# Varying a nanobody against formamidopyrimidine-DNA glycosylase

The target is formamidopyrimidine-DNA glycosylase from Bacteroidota.

Target sequence: MPELPDLEVFQQNLSAALQNKKLQEIEVPVTKHLKVKVAVLKKALEGQKLEKIARHGKELFFYFGKNHVLAMHMMLHGKLYLLKKNEEQKFTIATLRFTGGISLALTDFQRAAHLTLDPPEKEAPDALSKEFNDKYLQEQLAKKKTTIKKYLTDQKNVLGIGNAYADEILYTAKISPFSVGKAIPPKMLKDLVTATRKVLKDAIKKINKTHPGITNGEVRDFMQVHVPKKEKSPGGYPIQHVDKGGRTYFTEEQELYS

Starting nanobody, numbered sequentially along the chain: EVQLVESGGGLVKPGGSLRLSCAASGFTVSFYNMAWFRQAPGKEREFVSAIDDDGRTYYADSVKGRFTISRDNAKNSLYLQMNSLRAEDTAVYYCARINRYSNGFGVRNVVYWGQGTLVTVSS

Backbone model:
């Protein structure tokens, strides 16, 4: 599943290719998760200029004309392709055909990726927003017995962090993923916010540098600890893992607060 | 829980001024797109003014030059300064928090409404 840094890069590359082009046609052969009829979608979006693309959490938002937004969620296996005239992709969920002979295809062999017209807002802040700060964490965690990794990967608490980047953030902050949220001191919550911003922003830079023009997939070759076969952290400590509902990678460098 | 509480409505003569306030709780005003709407008797609720999270301001044509939207982050409050009031400004005024993902300031984009405060402009 793409996380915030992957999708931020996709948004940038899609904006460079598609922004200010007019949507000529949208087709949605897979309607399994579509909450409006295709005709409603066509009426709202066809003929409108794509004004901008934004990322919020793990979703991309396509702003059409003055009145409408189309959100796309990749789920586990969703992929976005920029297509030339007469190109096709297997497992297409939707195709957006623009002026200038360019199209955007959303594909998913599991048909889980989905589109939402004018989506309802989510309460949780984006992990890179000013709203995600040490005051927010202090208030949120004061009443929670959950582990800090479970907190960070739950999109009801903060948007955009998944299994891989949660481990990278917690390693950088030197906080054990098994720490109880309310037990983490205020200074360490400040360090956690700083680590979140550093890890996510550095990842965006690295993906842009090594994979210019990428619009799908996951780039993970720069990970410090969330690497299945890596034996030692940058600090030279053995990387440990726990395999429960997904792998958690950590080292003894990370302090446990309980 | 999110709450928006308007105050400052009342009776005023044409040409007069009022300042509306909206006290917000349960969220930080400066992180959201905030707006004022109004509803005159027998009419649909309409957009008056907005301030986005970057601080840019927006106004309906009917109020440009007369109304000023602002916010006070320390008080977590939104304001509408209404000058040169006219009889057609008579309405219930609503504070609103706009869907942060929205592409506009329509009624359909509002997530939370205040209870409203009545403004009556009459000689």
């Amino acid at each position: 599943m793409p996380e915030l840094p992957d999708l931020e890069v996709f948004q940038q590359n899609l904006s460079a290719a598609l922004q200010n082009k007019k949507l000529q046609e949208i087709e949605v052969p897979v309607t399994k998760h579509l909450k409006v009829k295709v005709a409603v979608l066509k009426k709202a979006l066809e003929g409108q200029k794509l004004e901008k693309i934004a990322r919020h959490g793990k979703e991309l938002f396509f702003y059409f004309g003055k009145n409408h937004v189309l959100a796309m969620h990749m789920m586990l296996h969703g992929k976005l392709y920029l297509l030339k005239k007469n190109e096709e992709q297997k497992f297409t969920i939707a195709t957006l055909r623009f002026t200038g002979g360019i199209s955007l295809a959303l594909t998913d062999f599991q048909r889980a990726a989905h589109l939402t017209l004018d989506p309802p807002e989510k309460e949780a802040p984006d992990a890179l927003s000013k709203e995600f700060n040490d005051k927010y964490l202090q208030e949120q965690l004061a009443k929670k017995k959950t582990t800090i990794k479970k907190y960070l990967t739950d999109q009801k608490n903060v948007l955009g962090i998944g299994n891989a980047y949660a481990d990278e953030i917690l390693y950088t902050a030197k906080i054990s993923p098994f720490s109880v949220g309310k037990a983490i001191p205020p200074k360490m919550l400040k360090d956690l916010v700083t680590a979140t911003r550093k890890v996510l922003k550095d990842a965006i830079k690295k993906i842009n540098k090594t994979h210019p023009g990428i619009t799908n997939g996951e780039v993970r070759d720069f990970m410090q600890v969330h690497v299945p076969k890596k034996e030692k952290s940058p600090g030279g400590y053995p990387i440990q893992h726990v395999d429960k509902g997904g792998r958690t990678y950590f080292t003894e460098e990370q302090e446990l607060y309980s | 829980e999110v709450q928006l509480v308007e105050s400052g409505g009342g009776l005023v003569k044409p040409g007069g001024s009022l300042r509306l306030s909206c006290a917000a709780s349960g969220f930080t005003v400066s992180f959201y797109n905030m707006a004022w709407f109004r509803q005159a008797p027998g009419k649909e609720r309409e957009f008056v003014s907005a301030i986005d999270d970057d601080g840019r301001t927006y106004y309906a044509d009917s109020v440009k030059g007369r109304f000023t939207i602002s916010r006070d982050n320390a008080k977590n409050s939104l304001y509408l300064q209404m000058n040169s009031l006219r009889a057609e400004d008579t309405a219930v005024y609503y504070c609103a928090r706009i869907n942060r993902y929205s592409n506009g300031f329509g009624v359909r984009n509002v997530v939370y409404w205040g209870q409203g405060t009545l403004v009556t402009v009459s000689s």

All structures and binding effects described here come from computation, and none has been measured.

## Candidate 1: F31H

Predicted binding strength for the F31H variant seems lower than for the starting design, which is the first incumbent, or best design so far.

Phe31, in the binder's CDR1, rests against the target's Lys130 and Glu131. Histidine keeps both partners, but its ring is smaller and more polar, and may cover their carbon stems less well. Phe31 stays.

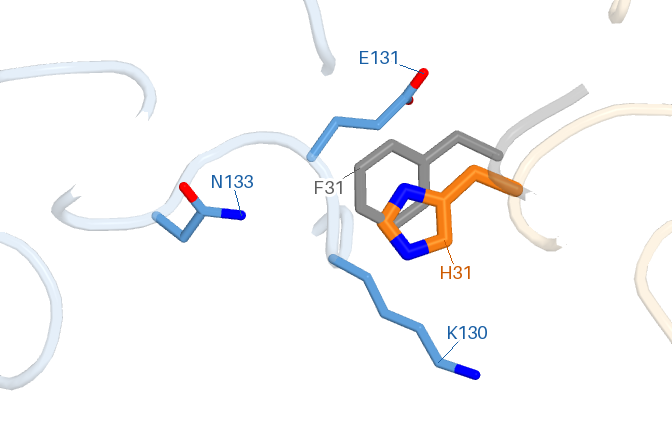
F31H beside target Lys130, Glu131 and Asn133, with the old side chain in gray, the new one in orange and target residues in blue. Only one of the repeated predictions is pictured each time, with dashes for its possible hydrogen bonds; the text follows the consensus of the predictions, so the two can differ.

## Candidate 2: R108K

The R108K variant is assessed next, and its computed binding is stronger than the incumbent's.

Arg108 in CDR3 lies against the target's Asn67 and hydrogen-bonds to its backbone. Lysine keeps the bond and the positive charge while giving up the packing. Its slimmer tip may fit this target loop more easily, though the contacts alone do not explain the gain. R108K is carried forward.

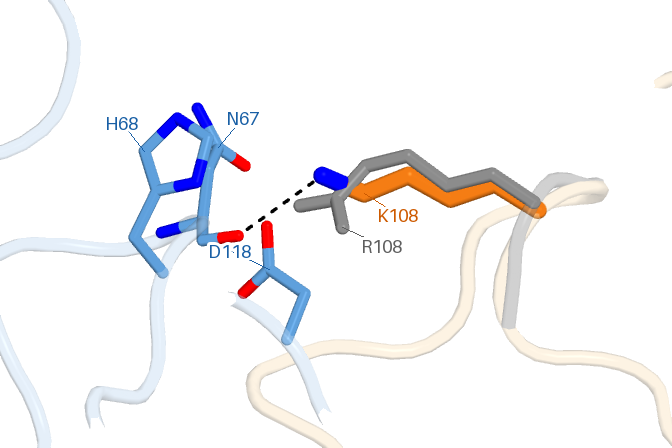
R108K with target Asn67, His68 and Asp118.

## Candidate 3: G104A

With G104A in place, the target is predicted to be engaged worse than by the incumbent.

Either residue at this CDR3 position only grazes the target's Lys66, so the differences lie nearby. The binder's Asn103 loses its hydrogen bond to the backbone of target Phe64 and its packing against Lys66 and Asn67, while binder Tyr101 gains a bond to the backbone of target Lys122. Glycine allows backbone shapes that alanine resists, and the loop may need one to seat Asn103. Gly104 stays.

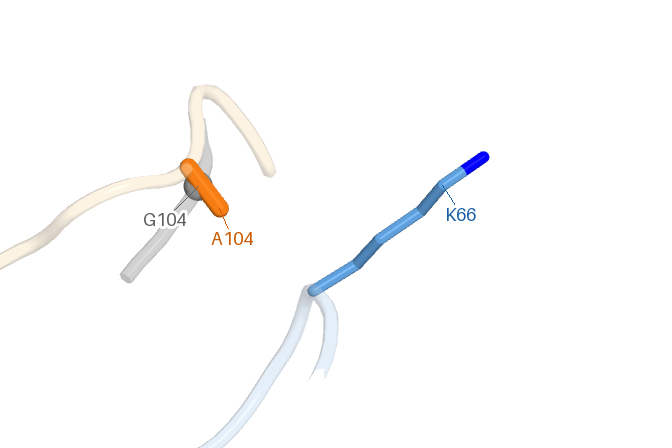
G104A next to target Lys66.

## Candidate 4: R97H

Owing to R97H, the modelled complex weakens sharply.

In the incumbent, Arg97 at the start of CDR3 forms a salt bridge with the target's Glu121. Histidine is shorter and mostly uncharged at neutral pH, so it probably cannot replace that pairing. The variant has no reliable placement on the target, which leaves its contacts unknown. The change is dropped.

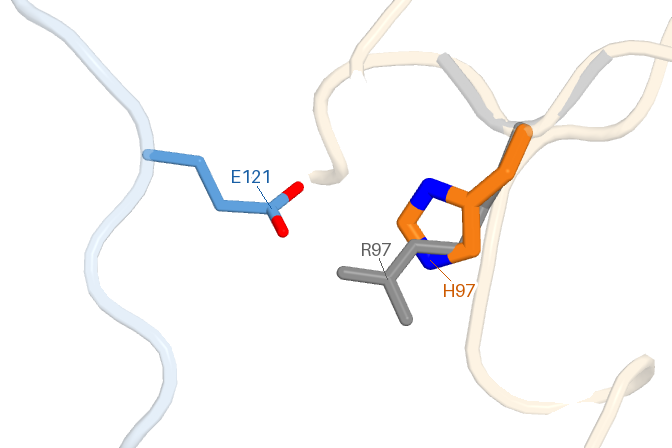
R97H near target Glu121, with the variant laid onto the incumbent's pose.

## Candidate 5: R97H and R100H

Binding strength for the variant with R97H and R100H is predicted to be far lower than for the incumbent.

Arg100, also in CDR3, normally lies against target Glu121, hydrogen-bonds to it through its own backbone and forms a salt bridge with target Glu131. The pair of changes thus takes two positive charges away from an acidic patch, and no dependable pose emerges. Since R97H is already very damaging alone, this says little about R100H. Both arginines stay.

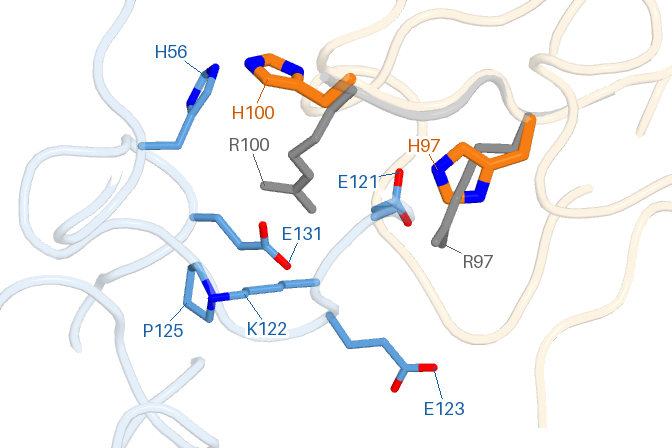
R97H and R100H overlaid on the incumbent's pose, among target residues including Glu121, Glu123 and Glu131.

## Candidate 6: R97G and N99H

Here the variant combines R97G and N99H, and its expected binding is much weaker than the incumbent's.

The incumbent's Asn99, in CDR3, hydrogen-bonds to the backbone of target Pro119 and touches Glu121. Histidine puts a bulkier ring there, while glycine at binder position 97 removes the side chain that pairs with Glu121. The variant cannot be placed with confidence. Losing the salt bridge is a plausible cause, but the two effects cannot be separated, and neither change is kept.

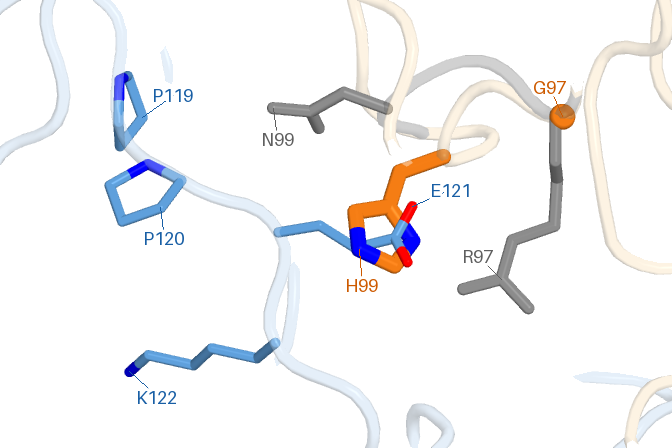
R97G and N99H laid onto the incumbent's pose, with target Pro119, Pro120, Glu121 and Lys122.

## Candidate 7: F31L

With F31L in place, the nanobody is expected to engage the target less well than the incumbent does.

Leucine still meets target Glu131 but no longer covers Lys130. A new hydrogen bond from binder Arg100 to the backbone of target Lys122 does not compensate. Histidine offers a ring and leucine offers hydrophobicity, yet both fall short, which suggests that this CDR1 position benefits from the two together. Phe31 is retained.

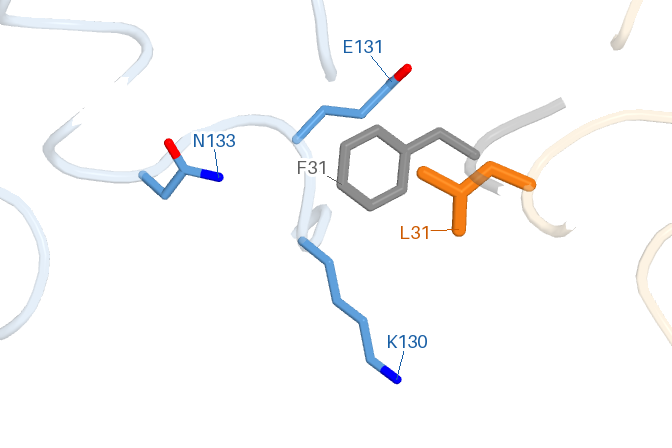
F31L beside target Lys130, Glu131 and Asn133.

## Candidate 8: S102A and G106L

Owing to S102A and G106L together, the predicted complex strengthens.

Both changes lie in CDR3. Position 102 only brushes the target's Tyr63 and Val69, whether it holds serine or alanine. Gly106 has no lasting contact, whereas Leu106 settles against target Asn67, showing how a nonpolar side chain can cover part of a polar residue. That added packing is a plausible source of the gain, although neither change is tested alone. Both pass into the new incumbent.

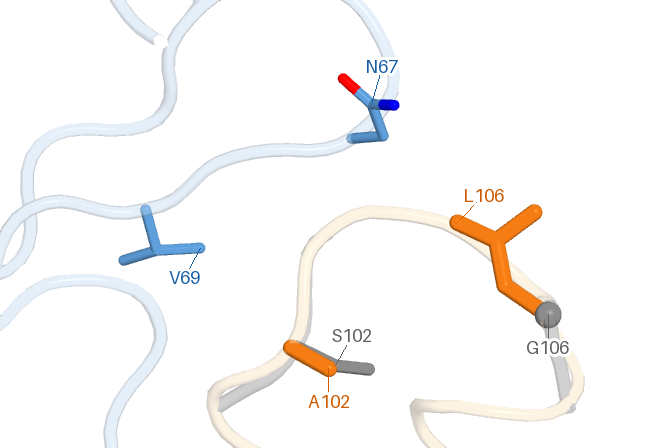
S102A and G106L with target Asn67 and Val69.

## Candidate 9: Y112F

Computed binding strength for the Y112F variant seems level with the incumbent's.

Tyr112, at the end of CDR3, has only a glancing contact with target Glu123. Phenylalanine lacks the hydroxyl and makes no persistent contact, so that group appears to contribute little. A tie does not displace the incumbent, and Tyr112 stays.

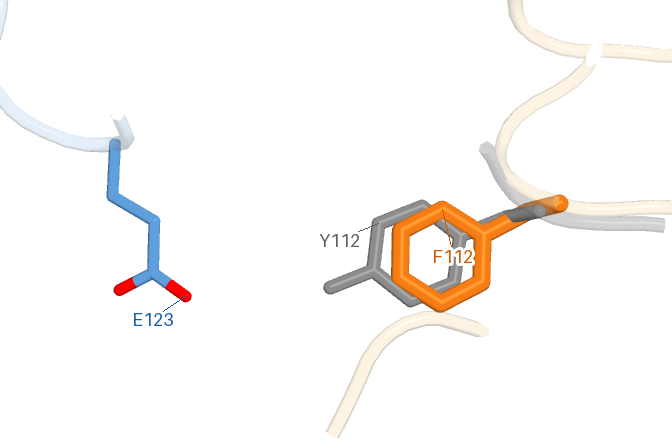
Y112F near target Glu123.

## Candidate 10: Y101L and Y112M

This candidate carries Y101L and Y112M, and its modelled binding is far weaker than the incumbent's.

Tyr101 in CDR3 nestles among His56 and Phe61 on the target's strands and Pro120, Glu121 and Lys122 on a target loop. Its backbone also hydrogen-bonds to target Tyr63. The variant yields no trustworthy pose. Because binder Tyr112 hardly reaches the target, suspicion falls on the loss of the ring at 101, though this pair cannot establish that. Both changes are discarded.

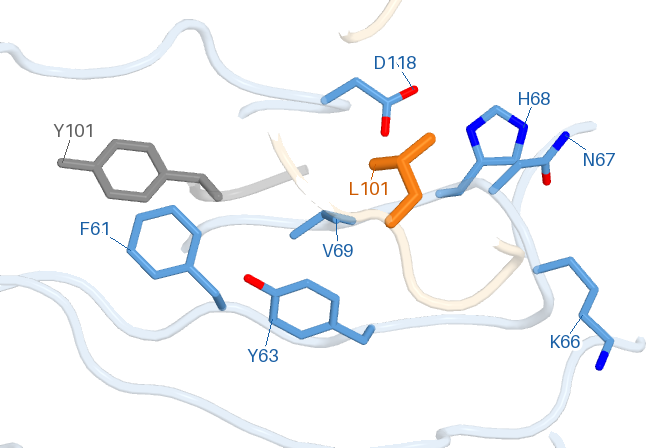
Y101L in the double variant, laid onto the incumbent's pose, with target residues including Phe61, Tyr63 and Val69.

## Candidate 11: Y101I and V111H

With Y101I and V111H in place, predicted engagement of the target is far worse than with the incumbent.

Isoleucine puts a short, branched side chain where the flat Tyr101 ring sits. Further along CDR3, histidine replaces Val111, which leans on target Glu121, with something larger and more polar. Either could disturb the fit, and the variant's position is too uncertain to show new contacts. The incumbent is unchanged.

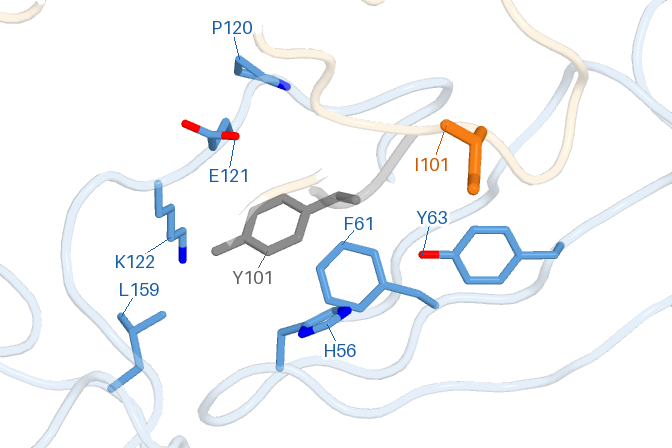
Y101I overlaid on the incumbent's pose, with target residues including His56, Phe61, Pro120 and Lys122.

## Candidate 12: N99R

Owing to N99R, the complex is predicted to weaken greatly.

Arginine preserves the asparagine's hydrogen bond to the backbone of target Pro119 and its contact with Glu121. Elsewhere, binder Arg97 gains a salt bridge with target Glu123, and binder Tyr101 loses contact with target Pro120. These shifts do not readily explain so large a drop, though the longer side chain may crowd the loop. Extra positive charge near acidic residues is no guarantee of a gain, and Asn99 stays.

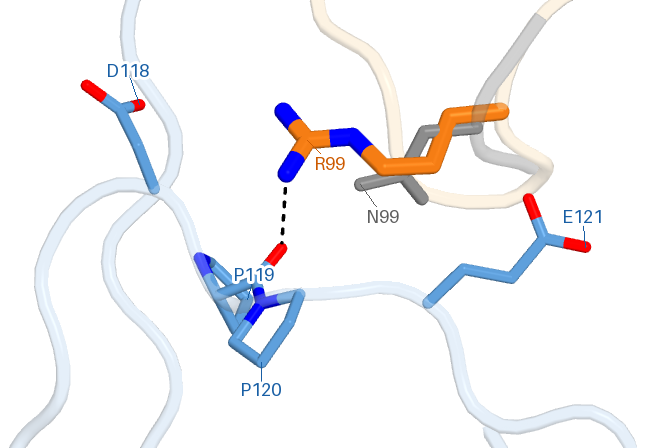
N99R with target Asp118, Pro119, Pro120 and Glu121.

## Candidate 13: Y101L

Modelled binding strength for the Y101L variant seems far lower than for the incumbent.

Again no reliable pose is found, and this time binder Tyr112 is untouched, so Y101L is enough to cause a loss like that of candidate 10. Leucine is hydrophobic, but probably lacks the reach and flat face needed to span the target's His56, Phe61 and the loop around Glu121. The same reasoning would fit isoleucine. Tyr101 is kept.

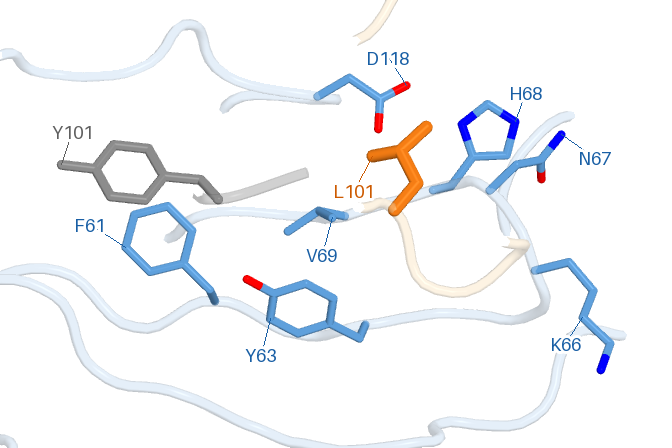
Y101L alone, laid onto the incumbent's pose, with target residues including Phe61, Tyr63 and Val69.

## Candidate 14: Y32R

The variant assessed here is Y32R, and its predicted binding is stronger than the incumbent's.

Tyr32 in CDR1 merely skims target Glu121 and Glu131. Arginine forms salt bridges with both and with Glu123, and also hydrogen-bonds to the Glu123 backbone. Its long reach and broad, charged tip appear well suited to this cluster of carboxylates.

Other binder residues adjust too. Arg97 gains a salt bridge with target Glu123, while Arg100 gains one with target Glu121 and a hydrogen bond to the backbone of Ala124. Binder Val111 loses its contact with Glu121. Y32R joins the incumbent.

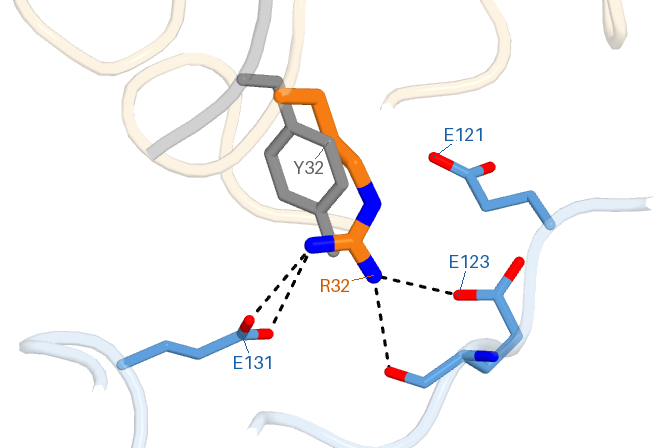
Y32R with target Glu121, Glu123 and Glu131.

## Candidate 15: R100K

With R100K in place, the target is expected to be engaged about as well as by the incumbent.

Lysine retains the packing and main-chain hydrogen bond with target Glu121, along with a bond to the backbone of Lys122. It gives up the salt bridges with target Glu121 and Glu131 and the bonds to the backbones of Glu123 and Ala124. Binder Arg32 also loses its bond to the Glu123 backbone.

The contacts do not explain why these losses cost so little. Keeping a positive charge near the acidic patch may be enough. The incumbent retains Arg100.

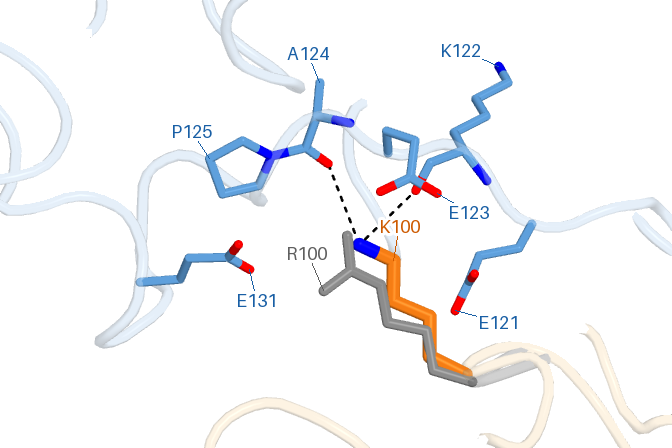
R100K among target Glu121, Lys122, Glu123, Ala124, Pro125 and Glu131.

## Candidate 16: S30G

After S30G, the modelled complex holds together about as before.

Ser30 lies in CDR1 but has no consistent contact with the target, and neither does glycine. Removing the small polar side chain appears to cost the interface nothing and to add nothing. The change is not adopted.

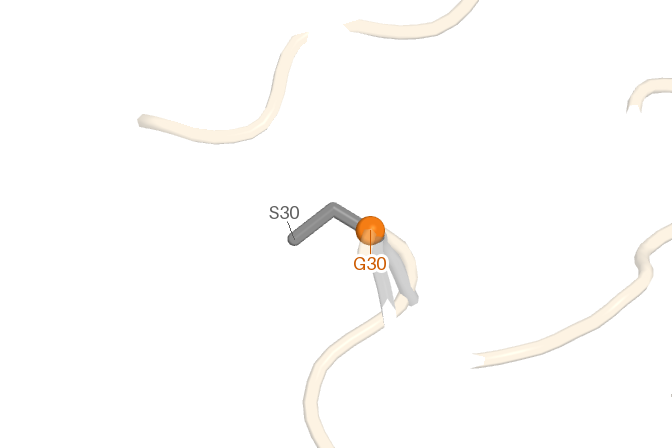
S30G, with no target residue close enough to be drawn.

## Candidate 17: S30L

Predicted binding strength for the S30L variant seems level with the incumbent's.

Even the larger, nonpolar leucine finds no steady partner on the target. Together with the glycine result, this suggests that binder position 30 lies outside the working interface. Ser30 stays.

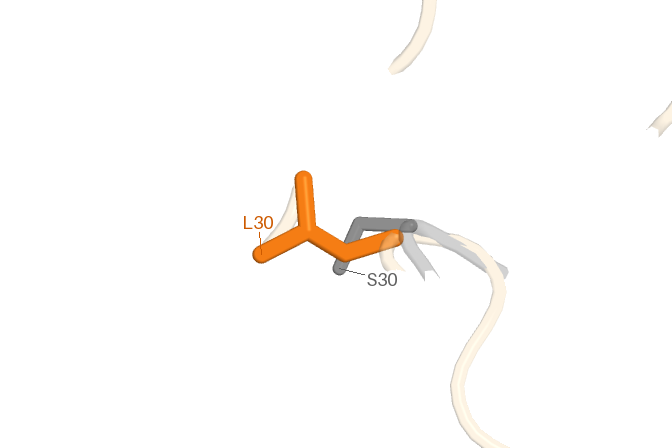
S30L, with no target residue near enough to appear.

## The final design

The best design of the series is candidate 14, which carries Y32R, S102A, G106L and R108K. It is predicted to bind far better than the starting design, and its interface is modelled with confidence.

Final sequence: EVQLVESGGGLVKPGGSLRLSCAASGFTVSFRNMAWFRQAPGKEREFVSAIDDDGRTYYADSVKGRFTISRDNAKNSLYLQMNSLRAEDTAVYYCARINRYANGFLVKNVVYWGQGTLVTVSS

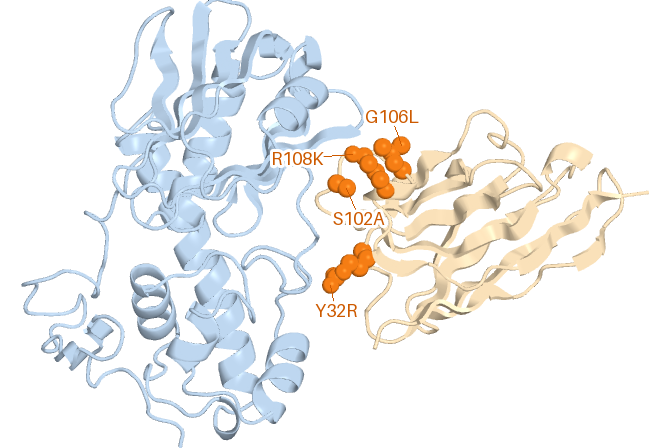
The whole final complex, with the target in pale blue, the binder in pale orange and the side chains that differ from the start as orange spheres.

## What this target wants from a binder

The predictions favor positive side chains facing the target's Glu121, Glu123 and Glu131: arginine at binder positions 32 and 97, and arginine or lysine at 100. They also favor two aromatic residues, Tyr101 against target His56, Phe61, Glu121 and Lys122, and Phe31 against target Lys130 and Glu131.

Compact polar side chains suit the target's exposed backbone, with binder Asn99 bonding to target Pro119 and binder Asn103 to target Phe64, Gly65 and His68. Around target Asn67, the preferred design has Leu106, introduced together with Ala102, and Lys108, which also pairs with target Asp118 in the final model.

Binder positions 30 and 112 tolerate the single changes tried but gain nothing from them. The predictions argue most strongly against removing the charge at 97, placing arginine at 99 or trading the ring at 101 for an aliphatic side chain. They also disfavor histidine or leucine at 31 and alanine in place of Gly104.